# Mutating a minibinder against a peptidase MA-like domain

Target, a peptidase MA-like domain-containing protein from Chloroflexota: MTAKITSATLLDAHKRIAQLSISAELAAIVDKRGTTIEFSNLISGGFTLNVINRIFVDPHLQDSASFDWLVCILAHEFCHVKQGYWVDSVEQELICYQLQARVCAEIGLDGGRQIYDRFLPLDPKKPSDLETALKYIIELAGGSVPTQTIYKSLPKFQPTGAADNFGAALKQLSAAGLAGIQSLQLLRSK

Starting binder, 66 residues: NDDDDDGLSDDEKLEKRLKFFIRAILDQEIAILEIGAQYADDNGDDDLKESLEAQVDAVIALRKSV

Predicted structure:
């Protein structure tokens, strides 16, 4: 099977990720799952929804000058597909940012290294390092209120067991949906 | 208003992004509830199946309202 990609630029980025020894396994997993990968005008960076097997990517990354950024951002999302969890956590994000930092080093993207290298010494199994990782992740969100809100609500660690994954995913998605609707209601009431 | 970012206020851009995130989240919730309903059906738990199918309907209605 192959990933479901109609954009030539995203196809090229997928191919580039497959060529890097550090991320080739991720590209193969995404192909095996047949993940749909597409640009969305409503996304900054990247966004993976494992339950519906979709990756959305910021279309500002379509510019040829941004191709290396597209490669490392998309590799981060591929890491989420490999993890395969229906919920997110700070632990999972730290692992994906560490991969992203290594991809940036491999492709020579110095601007990416300057942003992501600080994740590399953090231990995904240490609660204090996860607190530090969360601070860095929120800093990366900048002025994106929906993104910051999502990250502030993340559990530190992934849930254990399959039944915990199902219940935790439903709870996390219900809470995130409610928070999003409340934010939309506030924006509309201005 | 032709989907060009240059023609939209910050609030209009934020609203479009919030709607997308909310709909994406609700789509995942629907998928999980449908998987749960199928699991309940496979195990002969008709009460759980009916409860989960009702939740699917409620989330679909909520998604449509966004």
């Amino acid at each position: 099977m192959t990933a479901k990609i109609t954009s030539a630029t995203l196809l090229d980025a997928h191919k580039r990720i497959a060529q890097l020894s550090i991320s080739a396994e991720l590209a193969a997993i995404v192909d095996k799952r047949g993940t749909t990968i597409e640009f969305s005008n409503l996304i900054s960076g990247g966004f993976t929804l494992n339950v519906i097997n979709r990756i959305f990517v910021d279309p500002h990354l379509q510019d040829s000058a941004s191709f290396d950024w597209l490669v490392c951002i998309l590799a981060h999302e591929f890491c989420h597909v490999k993890q395969g969890y229906w919920v997110d956590s700070v632990e999972q994000e730290l692992i994906c940012y560490q991969l992203q930092a290594r991809v940036c080093a491999e492709i020579g993207l110095d601007g990416g290294r300057q942003i992501y290298d600080r994740f590399l010494p953090l231990d995904p199994k240490k609660p204090s390092d996860l607190e530090t990782a969360l601070k860095y992740i929120i800093e990366l969100a900048g002025g994106s209120v929906p993104t910051q809100t999502i990250y502030k609500s993340l559990p530190k660690f992934q849930p254990t067991g399959a039944a915990d994954n199902f219940g935790a995913a439903l709870k996390q998605l219900s809470a995130a949906g409610l928070a999003g609707i409340q934010s939309l209601q506030l924006l509309r009431s201005k | 208003n032709d989907d060009d970012d240059d023609g939209l206020s910050d609030d209009e851009k934020l609203e479009k992004r919030l709607k997308f995130f909310i709909r994406a989240i609700l789509d995942q919730e629907i998928a999980i509830l449908e998987i749960g309903a199928q699991y309940a059906d496979d195990n002969g738990d008709d009460d759980l199946k009916e409860s989960l199918e009702a939740q699917v309907d409620a989330v679909i209605a909520l998604r449509k309202s966004v």

The target site combines a largely hydrophobic helical surface, from Phe166 to Leu187, with a strand-and-loop region that includes Leu42, Phe47, Val51 and Phe56. Trp86 lies at one end and the positively charged Arg188 and Lys190 at the other. The binder lays its first helix along this site.

All structures and binding changes here are computed, and none is confirmed by measurement. Each trial mutates the incumbent, the best design so far, and is compared with it.

## Trial 1: Glu15Asp/Ile25Thr

Is Glu15Asp/Ile25Thr favorable for binding?

Result: Yes, predicted binding improves, and this becomes the incumbent.

Both mutations shrink first-helix side chains. Asp15 keeps the salt bridge to target Arg188 and the contact with Leu184 but leaves Leu187. Thr25, like isoleucine, meets target Leu173 and Ala176. Binder Lys19 leaves Leu184 and no longer sits close to the like-charged Arg188, while binder Val66 loses its backbone hydrogen bond to that arginine. Reduced repulsion may help, but neither mutation can be credited alone.

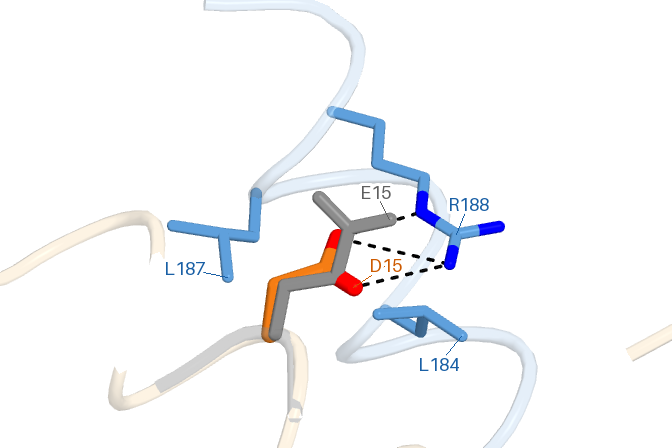
Glu15Asp beside target Leu184, Leu187 and Arg188, with the old side chain gray, the new one orange and target residues blue. Here and below, any dashes link polar atoms that lie close in one sampled model; the description keeps to bonds found in a majority of the models.

## Trial 2: Ala24Thr/Gln28Glu

What is the verdict on Ala24Thr/Gln28Glu?

Result: Much stronger predicted binding, so both mutations are carried forward.

Ala24 only grazes target Phe47 and Leu49, whereas Thr24 rests against Phe56. Gln28 hydrogen-bonds to the backbone of target Val51; Glu28 extends this to Asn50 and Ile52 while staying against Leu49, Val51 and Leu173. A carboxylate can accept hydrogen bonds from several backbone NH groups, which plausibly suits this loop, although Thr24 may share the credit.

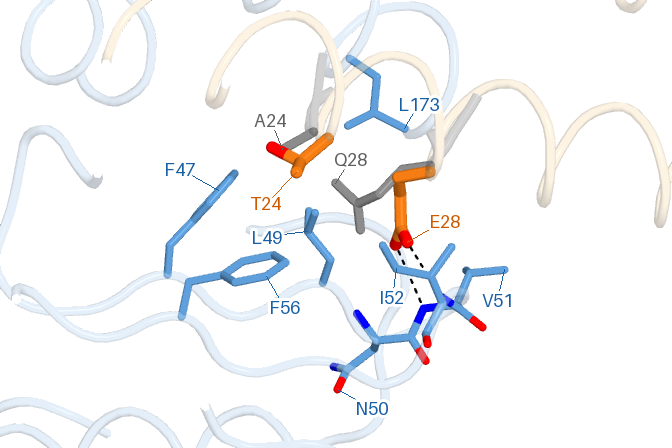
Gln28Glu and Ala24Thr with target Phe47, Leu49, Asn50, Val51, Ile52, Phe56 and Leu173.

## Trial 3: Arg17Ser/Glu29Tyr

Is a colleague right that Arg17Ser/Glu29Tyr should bind more poorly than the incumbent?

Result: Yes, predicted binding is far weaker.

In the incumbent, Arg17 lies along target Asn41, Leu42 and Ile43, and Glu29 touches Leu173 and hydrogen-bonds to Ser174. Serine may be too short and tyrosine too bulky for these roles. The variant cannot be placed reliably, so its contacts are unknown.

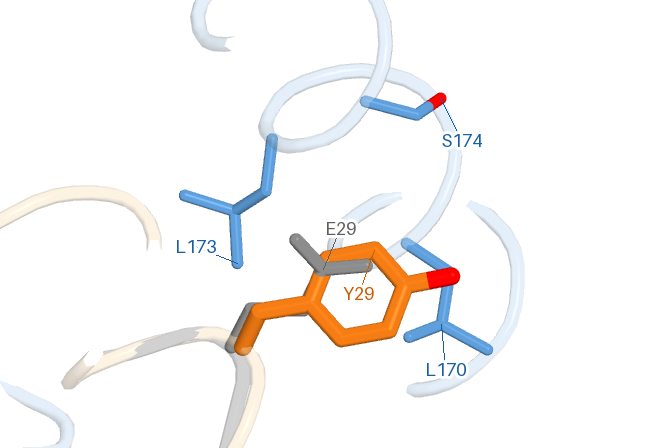
Glu29Tyr near target Leu170, Leu173 and Ser174.

## Trial 4: Ile22Arg/Glu29Tyr

How does predicted affinity change with Ile22Arg/Glu29Tyr?

Result: It falls sharply.

Ile22 nestles against target Gly180, Ile181 and Leu184, a nonpolar patch likely to disfavor arginine. No dependable binding mode emerges. Tyr29 is a suspect shared with the previous trial, but it is not tested alone.

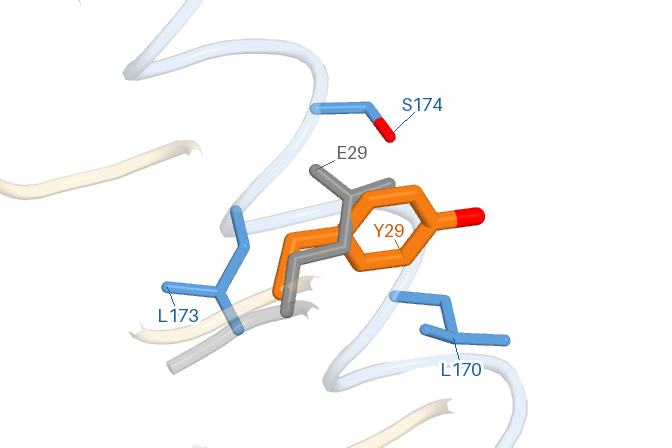
Glu29Tyr, overlaid on the incumbent's pose, with target Leu170, Leu173 and Ser174.

## Trial 5: Asp11Thr/Leu33Phe

Does Asp11Thr/Leu33Phe favor binding?

Result: No, it is predicted to be very unfavorable.

Asp11 touches target Leu187 and forms a salt bridge with Lys190, which neutral threonine cannot do. Farther along the helix, phenylalanine may fit less well than Leu33 against target Leu170. The complex is uncertain, and either mutation could be responsible.

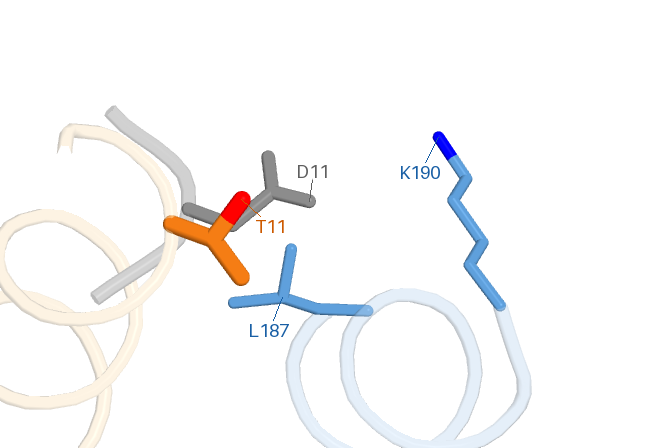
Asp11Thr beside target Leu187 and Lys190.

## Trial 6: Glu29Lys/Ile35Met

How is Glu29Lys/Ile35Met judged?

Result: Much weaker predicted binding.

Lys29 reverses the charge yet retains the contact with target Leu173 and the hydrogen bond to Ser174. Met35 keeps target Trp86 and adds Val51. The losses lie elsewhere: binder Phe20 leaves Ser40, Thr24 leaves Phe56, and Glu28 loses its hydrogen bond to the Ile52 backbone. This suggests a subtle shift of the helix, though it hardly explains so large a drop.

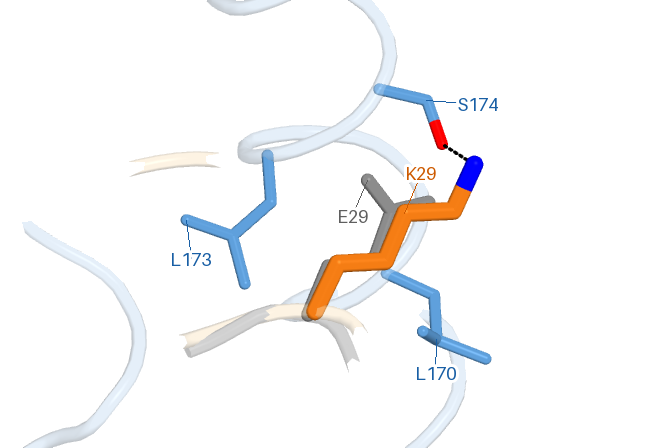
Glu29Lys near target Leu170, Leu173 and Ser174.

## Trial 7: Leu33Met

Would you expect Leu33Met to bind more poorly than the incumbent?

Result: Yes, far more poorly in the prediction.

Methionine is also hydrophobic, yet this mutation alone leaves the binder without a reliable placement. Leucine's branched shape may fit target Leu170 in a way that a flexible, unbranched chain cannot.

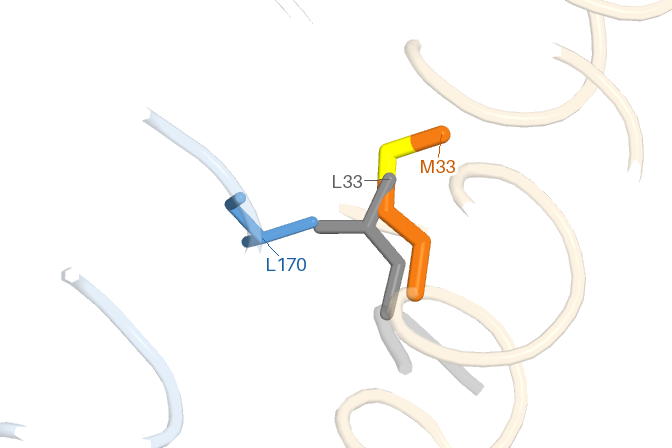
Leu33Met beside target Leu170.

## Trial 8: Asp11Gly

What happens to predicted affinity with Asp11Gly?

Result: It drops steeply.

Glycine removes the side chain that meets target Leu187 and Lys190, and it tends to destabilize helices. With no trustworthy model of the complex the cause is uncertain, but a lost salt bridge would fit both this variant and the one carrying Thr11.

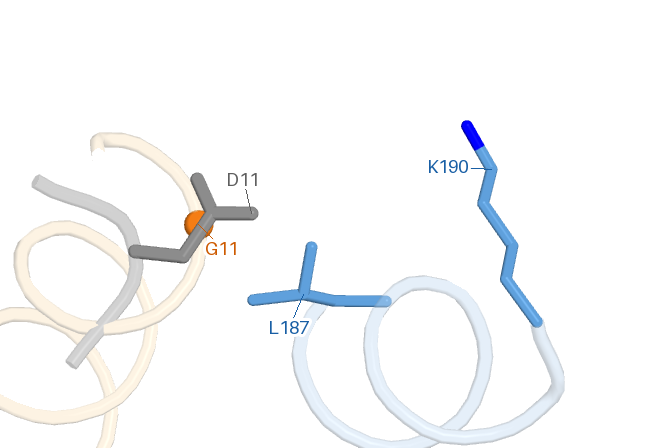
Asp11Gly with target Leu187 and Lys190.

## Trial 9: Ile32Lys

Is Ile32Lys a favorable change?

Result: No, modelled binding is far worse.

Ile32 occupies a hydrophobic pocket formed by target Val51, Trp86, Phe166 and Leu170. Burying a charge there is probably costly, and the variant finds no convincing position on the target.

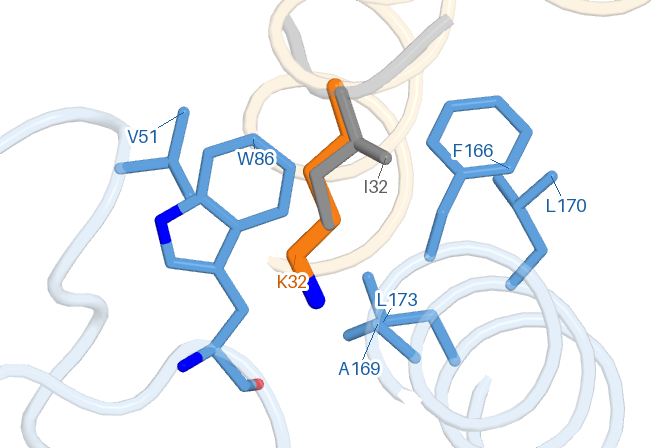
Ile32Lys, overlaid on the incumbent's pose, among target Val51, Trp86, Phe166, Ala169, Leu170 and Leu173.

## Trial 10: Leu18Phe/Asp27Ser

What is the verdict on Leu18Phe/Asp27Ser?

Result: Greatly weakened predicted binding.

Leu18 fits against target Pro146, Ser183 and Leu184, whereas Asp27 only brushes target Ile52. Crowding by the aromatic ring is plausible, but the variant's placement is unresolved and Ser27 may contribute.

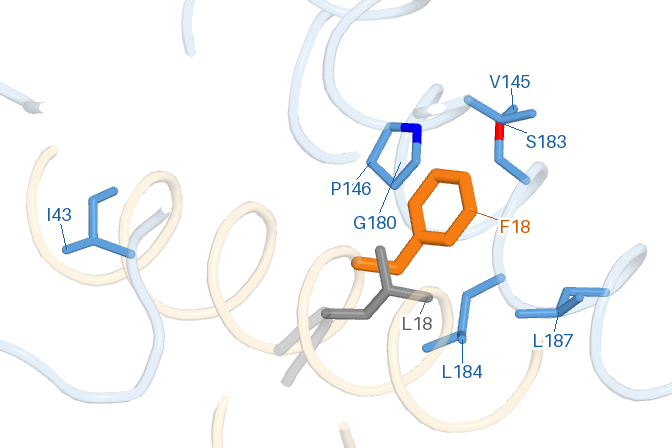
Leu18Phe with target Ile43, Val145, Pro146, Gly180, Ser183, Leu184 and Leu187.

## Trial 11: Thr25Val/Ile32Thr

Should Thr25Val/Ile32Thr bind more poorly than the incumbent?

Result: Yes, the computed loss is large.

The mutations trade polarity. Val25 removes a hydroxyl beside target Leu173 and Ala176, while Thr32 brings one to the hydrophobic pocket at Trp86 and Phe166. The latter seems the likelier problem, but the two are not separated and the new contacts are unknown.

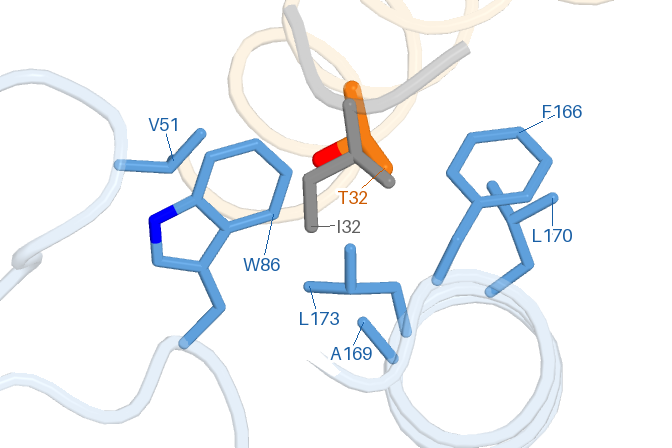
Ile32Thr among target Val51, Trp86, Phe166, Ala169, Leu170 and Leu173.

## Trial 12: Lys16Trp

How does predicted affinity respond to Lys16Trp?

Result: It falls a long way.

Lys16 makes only glancing contact with target Asn41, yet replacing it with a large, uncharged aromatic residue leaves no credible binding mode. The contacts do not explain this.

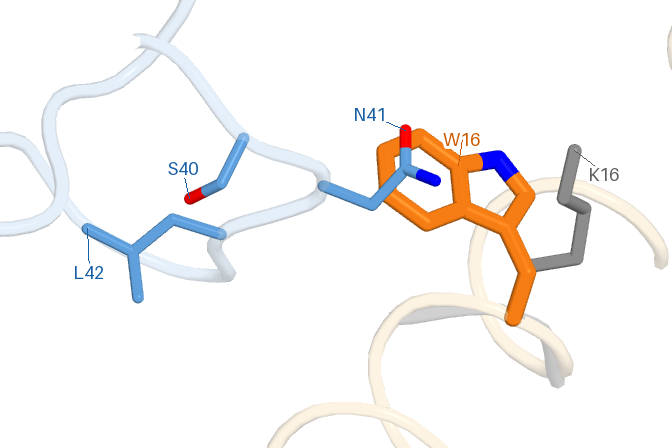
Lys16Trp, overlaid on the incumbent's pose, near target Ser40, Asn41 and Leu42.

## Trial 13: Leu18Trp/Thr24Phe

Does Leu18Trp/Thr24Phe help binding?

Result: No, it is predicted to do great harm.

Large rings replace Leu18, beside target Pro146, Ser183 and Leu184, and Thr24, beside Phe56. Either could hold the helix away from the surface, although the modelled complex is too uncertain to show it.

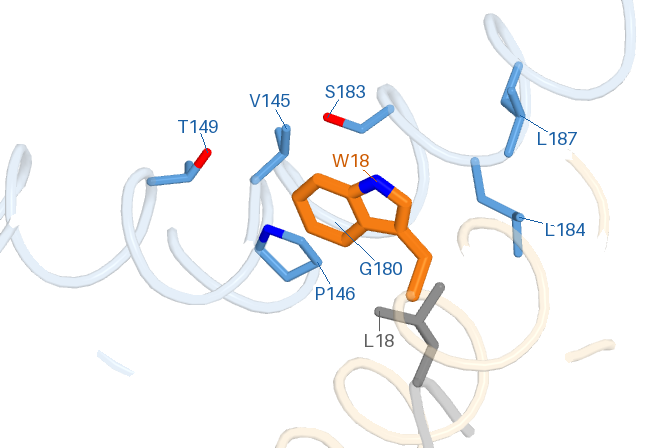
Leu18Trp with target Val145, Pro146, Thr149, Gly180, Ser183, Leu184 and Leu187.

## Trial 14: Leu33Ile/Leu52Glu

How does Leu33Ile/Leu52Glu fare?

Result: Far weaker predicted binding, with no reliable placement.

Isoleucine moves the branch point of the side chain facing target Leu170. Binder Leu52, in the second helix, only skims target Phe166, but a charge there might disturb the binder's own packing. Either could matter, though a shape preference at position 33 would also fit the phenylalanine and methionine variants.

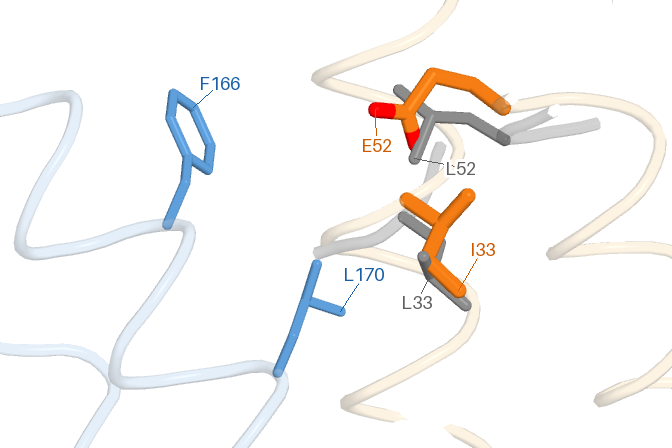
Leu33Ile and Leu52Glu near target Phe166 and Leu170.

## Trial 15: Ile32Val

Is a colleague right to expect poorer binding from Ile32Val?

Result: No, predicted binding is stronger, and this becomes the incumbent.

Val32 meets the same target residues as isoleucine: Val51, Trp86, Phe166 and Leu170. The contacts therefore do not explain the gain. Shedding a carbon may ease the fit while keeping the side chain nonpolar, unlike lysine or the similarly sized threonine.

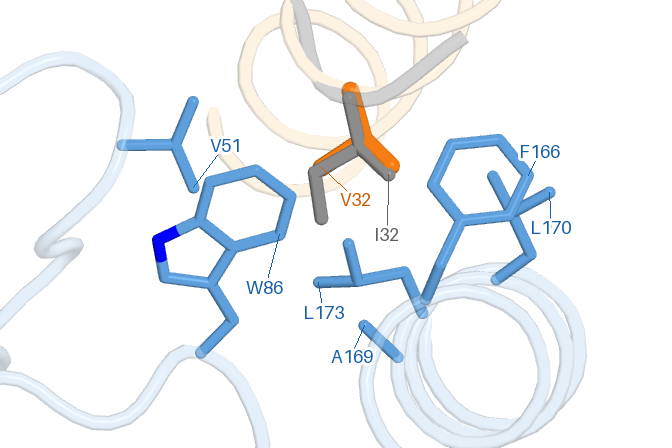
Ile32Val among target Val51, Trp86, Phe166, Ala169, Leu170 and Leu173.

## Trial 16: Asn1Ser/Lys19Arg

What does Asn1Ser/Lys19Arg do to predicted affinity?

Result: It holds about steady, and the incumbent stays.

Neither residue at position 1 engages the target consistently. Lys19 only grazes target Arg188, whereas Arg19 reaches Leu184 but brings its positive charge close to Arg188. Added packing and repulsion may cancel.

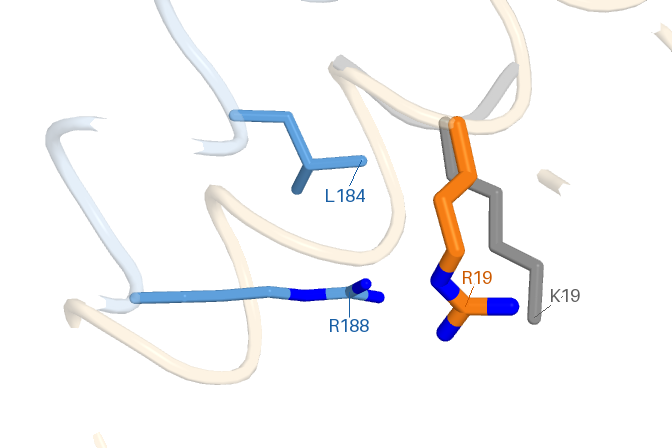
Lys19Arg beside target Leu184 and Arg188.

## Trial 17: Asn1Ser/Asp6Ala

Is Asn1Ser/Asp6Ala favorable for binding?

Result: It is predicted to be about neutral, so neither mutation is kept.

Both positions lie in the binder's N-terminal loop and make no lasting target contact before or after, which probably explains the indifference.

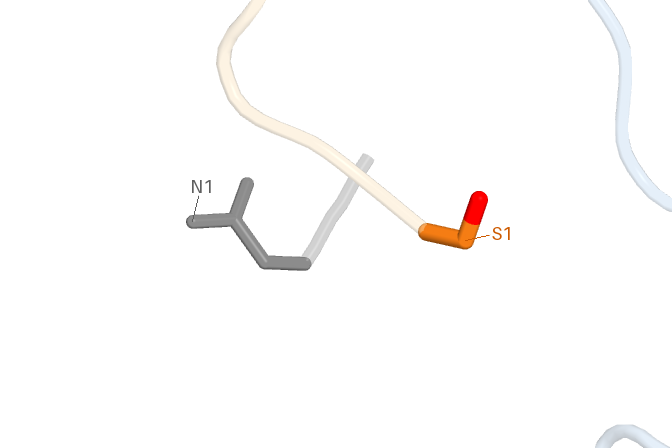
Asn1Ser, with no target residue close enough to be drawn.

## Trial 18: Arg17Asn/Leu18Asp

What is the verdict on Arg17Asn/Leu18Asp?

Result: Much weaker predicted binding, and the incumbent stays.

In the incumbent, Arg17 lies against target Asn41, Leu42 and Ile43 and hydrogen-bonds to His60 and the Leu42 backbone. Asparagine probably lacks that reach, while Asp18 puts a charge where leucine meets target Pro146, Ser183 and Leu184. The variant's position is unresolved, and either mutation could be the cause.

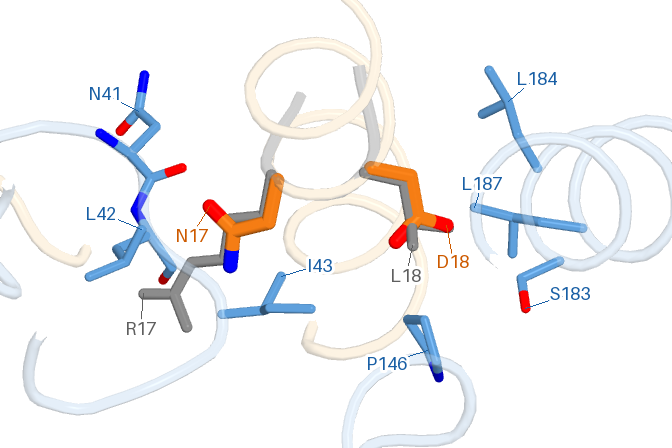
Leu18Asp and Arg17Asn, overlaid on the incumbent's pose, with target Asn41, Leu42, Ile43, Pro146, Ser183, Leu184 and Leu187.

## The final design

The best design overall carries Glu15Asp/Ala24Thr/Ile25Thr/Gln28Glu/Ile32Val. It is predicted to bind far better than the starting binder, and its interface is modelled with confidence.

Final sequence: NDDDDDGLSDDEKLDKRLKFFIRTTLDEEIAVLEIGAQYADDNGDDDLKESLEAQVDAVIALRKSV

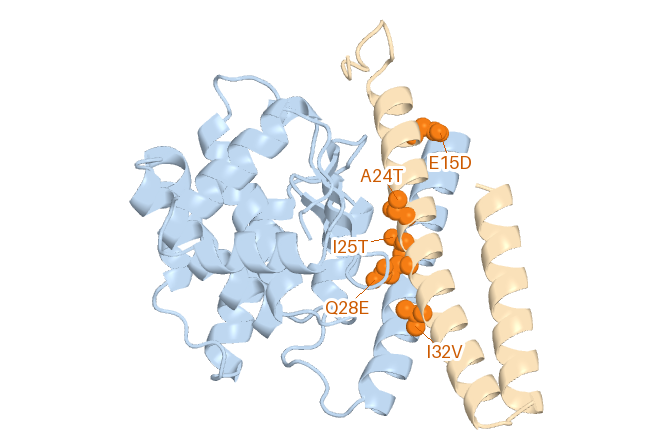
The final complex, with the target pale blue, the binder pale orange and side chains that differ from the start as orange spheres.

## What this target wants

The predictions favor a helix with closely fitted nonpolar side chains. Binder position 32 prefers valine in the pocket at target Trp86 and Phe166, and position 33 prefers leucine against Leu170. Leu18 and Ile22 cover the surface around target Leu184, though their replacements are tested only in pairs. Binder Phe20 and Phe21 add broad contacts, and Ile35 and Leu62 meet target Trp86 and Ile181, respectively.

Polar anchors complete the favored interface: Asp11 and Asp15 opposite target Lys190 and Arg188, the long Arg17 reaching Leu42 and His60, and Glu28 bonding to the backbone from Asn50 to Ile52. Compact threonines suit positions 24 and 25, although their gains, like those of Asp15 and Glu28, come from paired mutations.

The predictions argue against lysine at 32, methionine at 33, glycine at 11 and tryptophan at 16, each costly alone. With less certainty, they discourage threonine at 32, large rings at 18 and 24, charges at 18 and 22, short side chains at 17 and replacing Glu29. The mutations tried in the N-terminal loop make little predicted difference.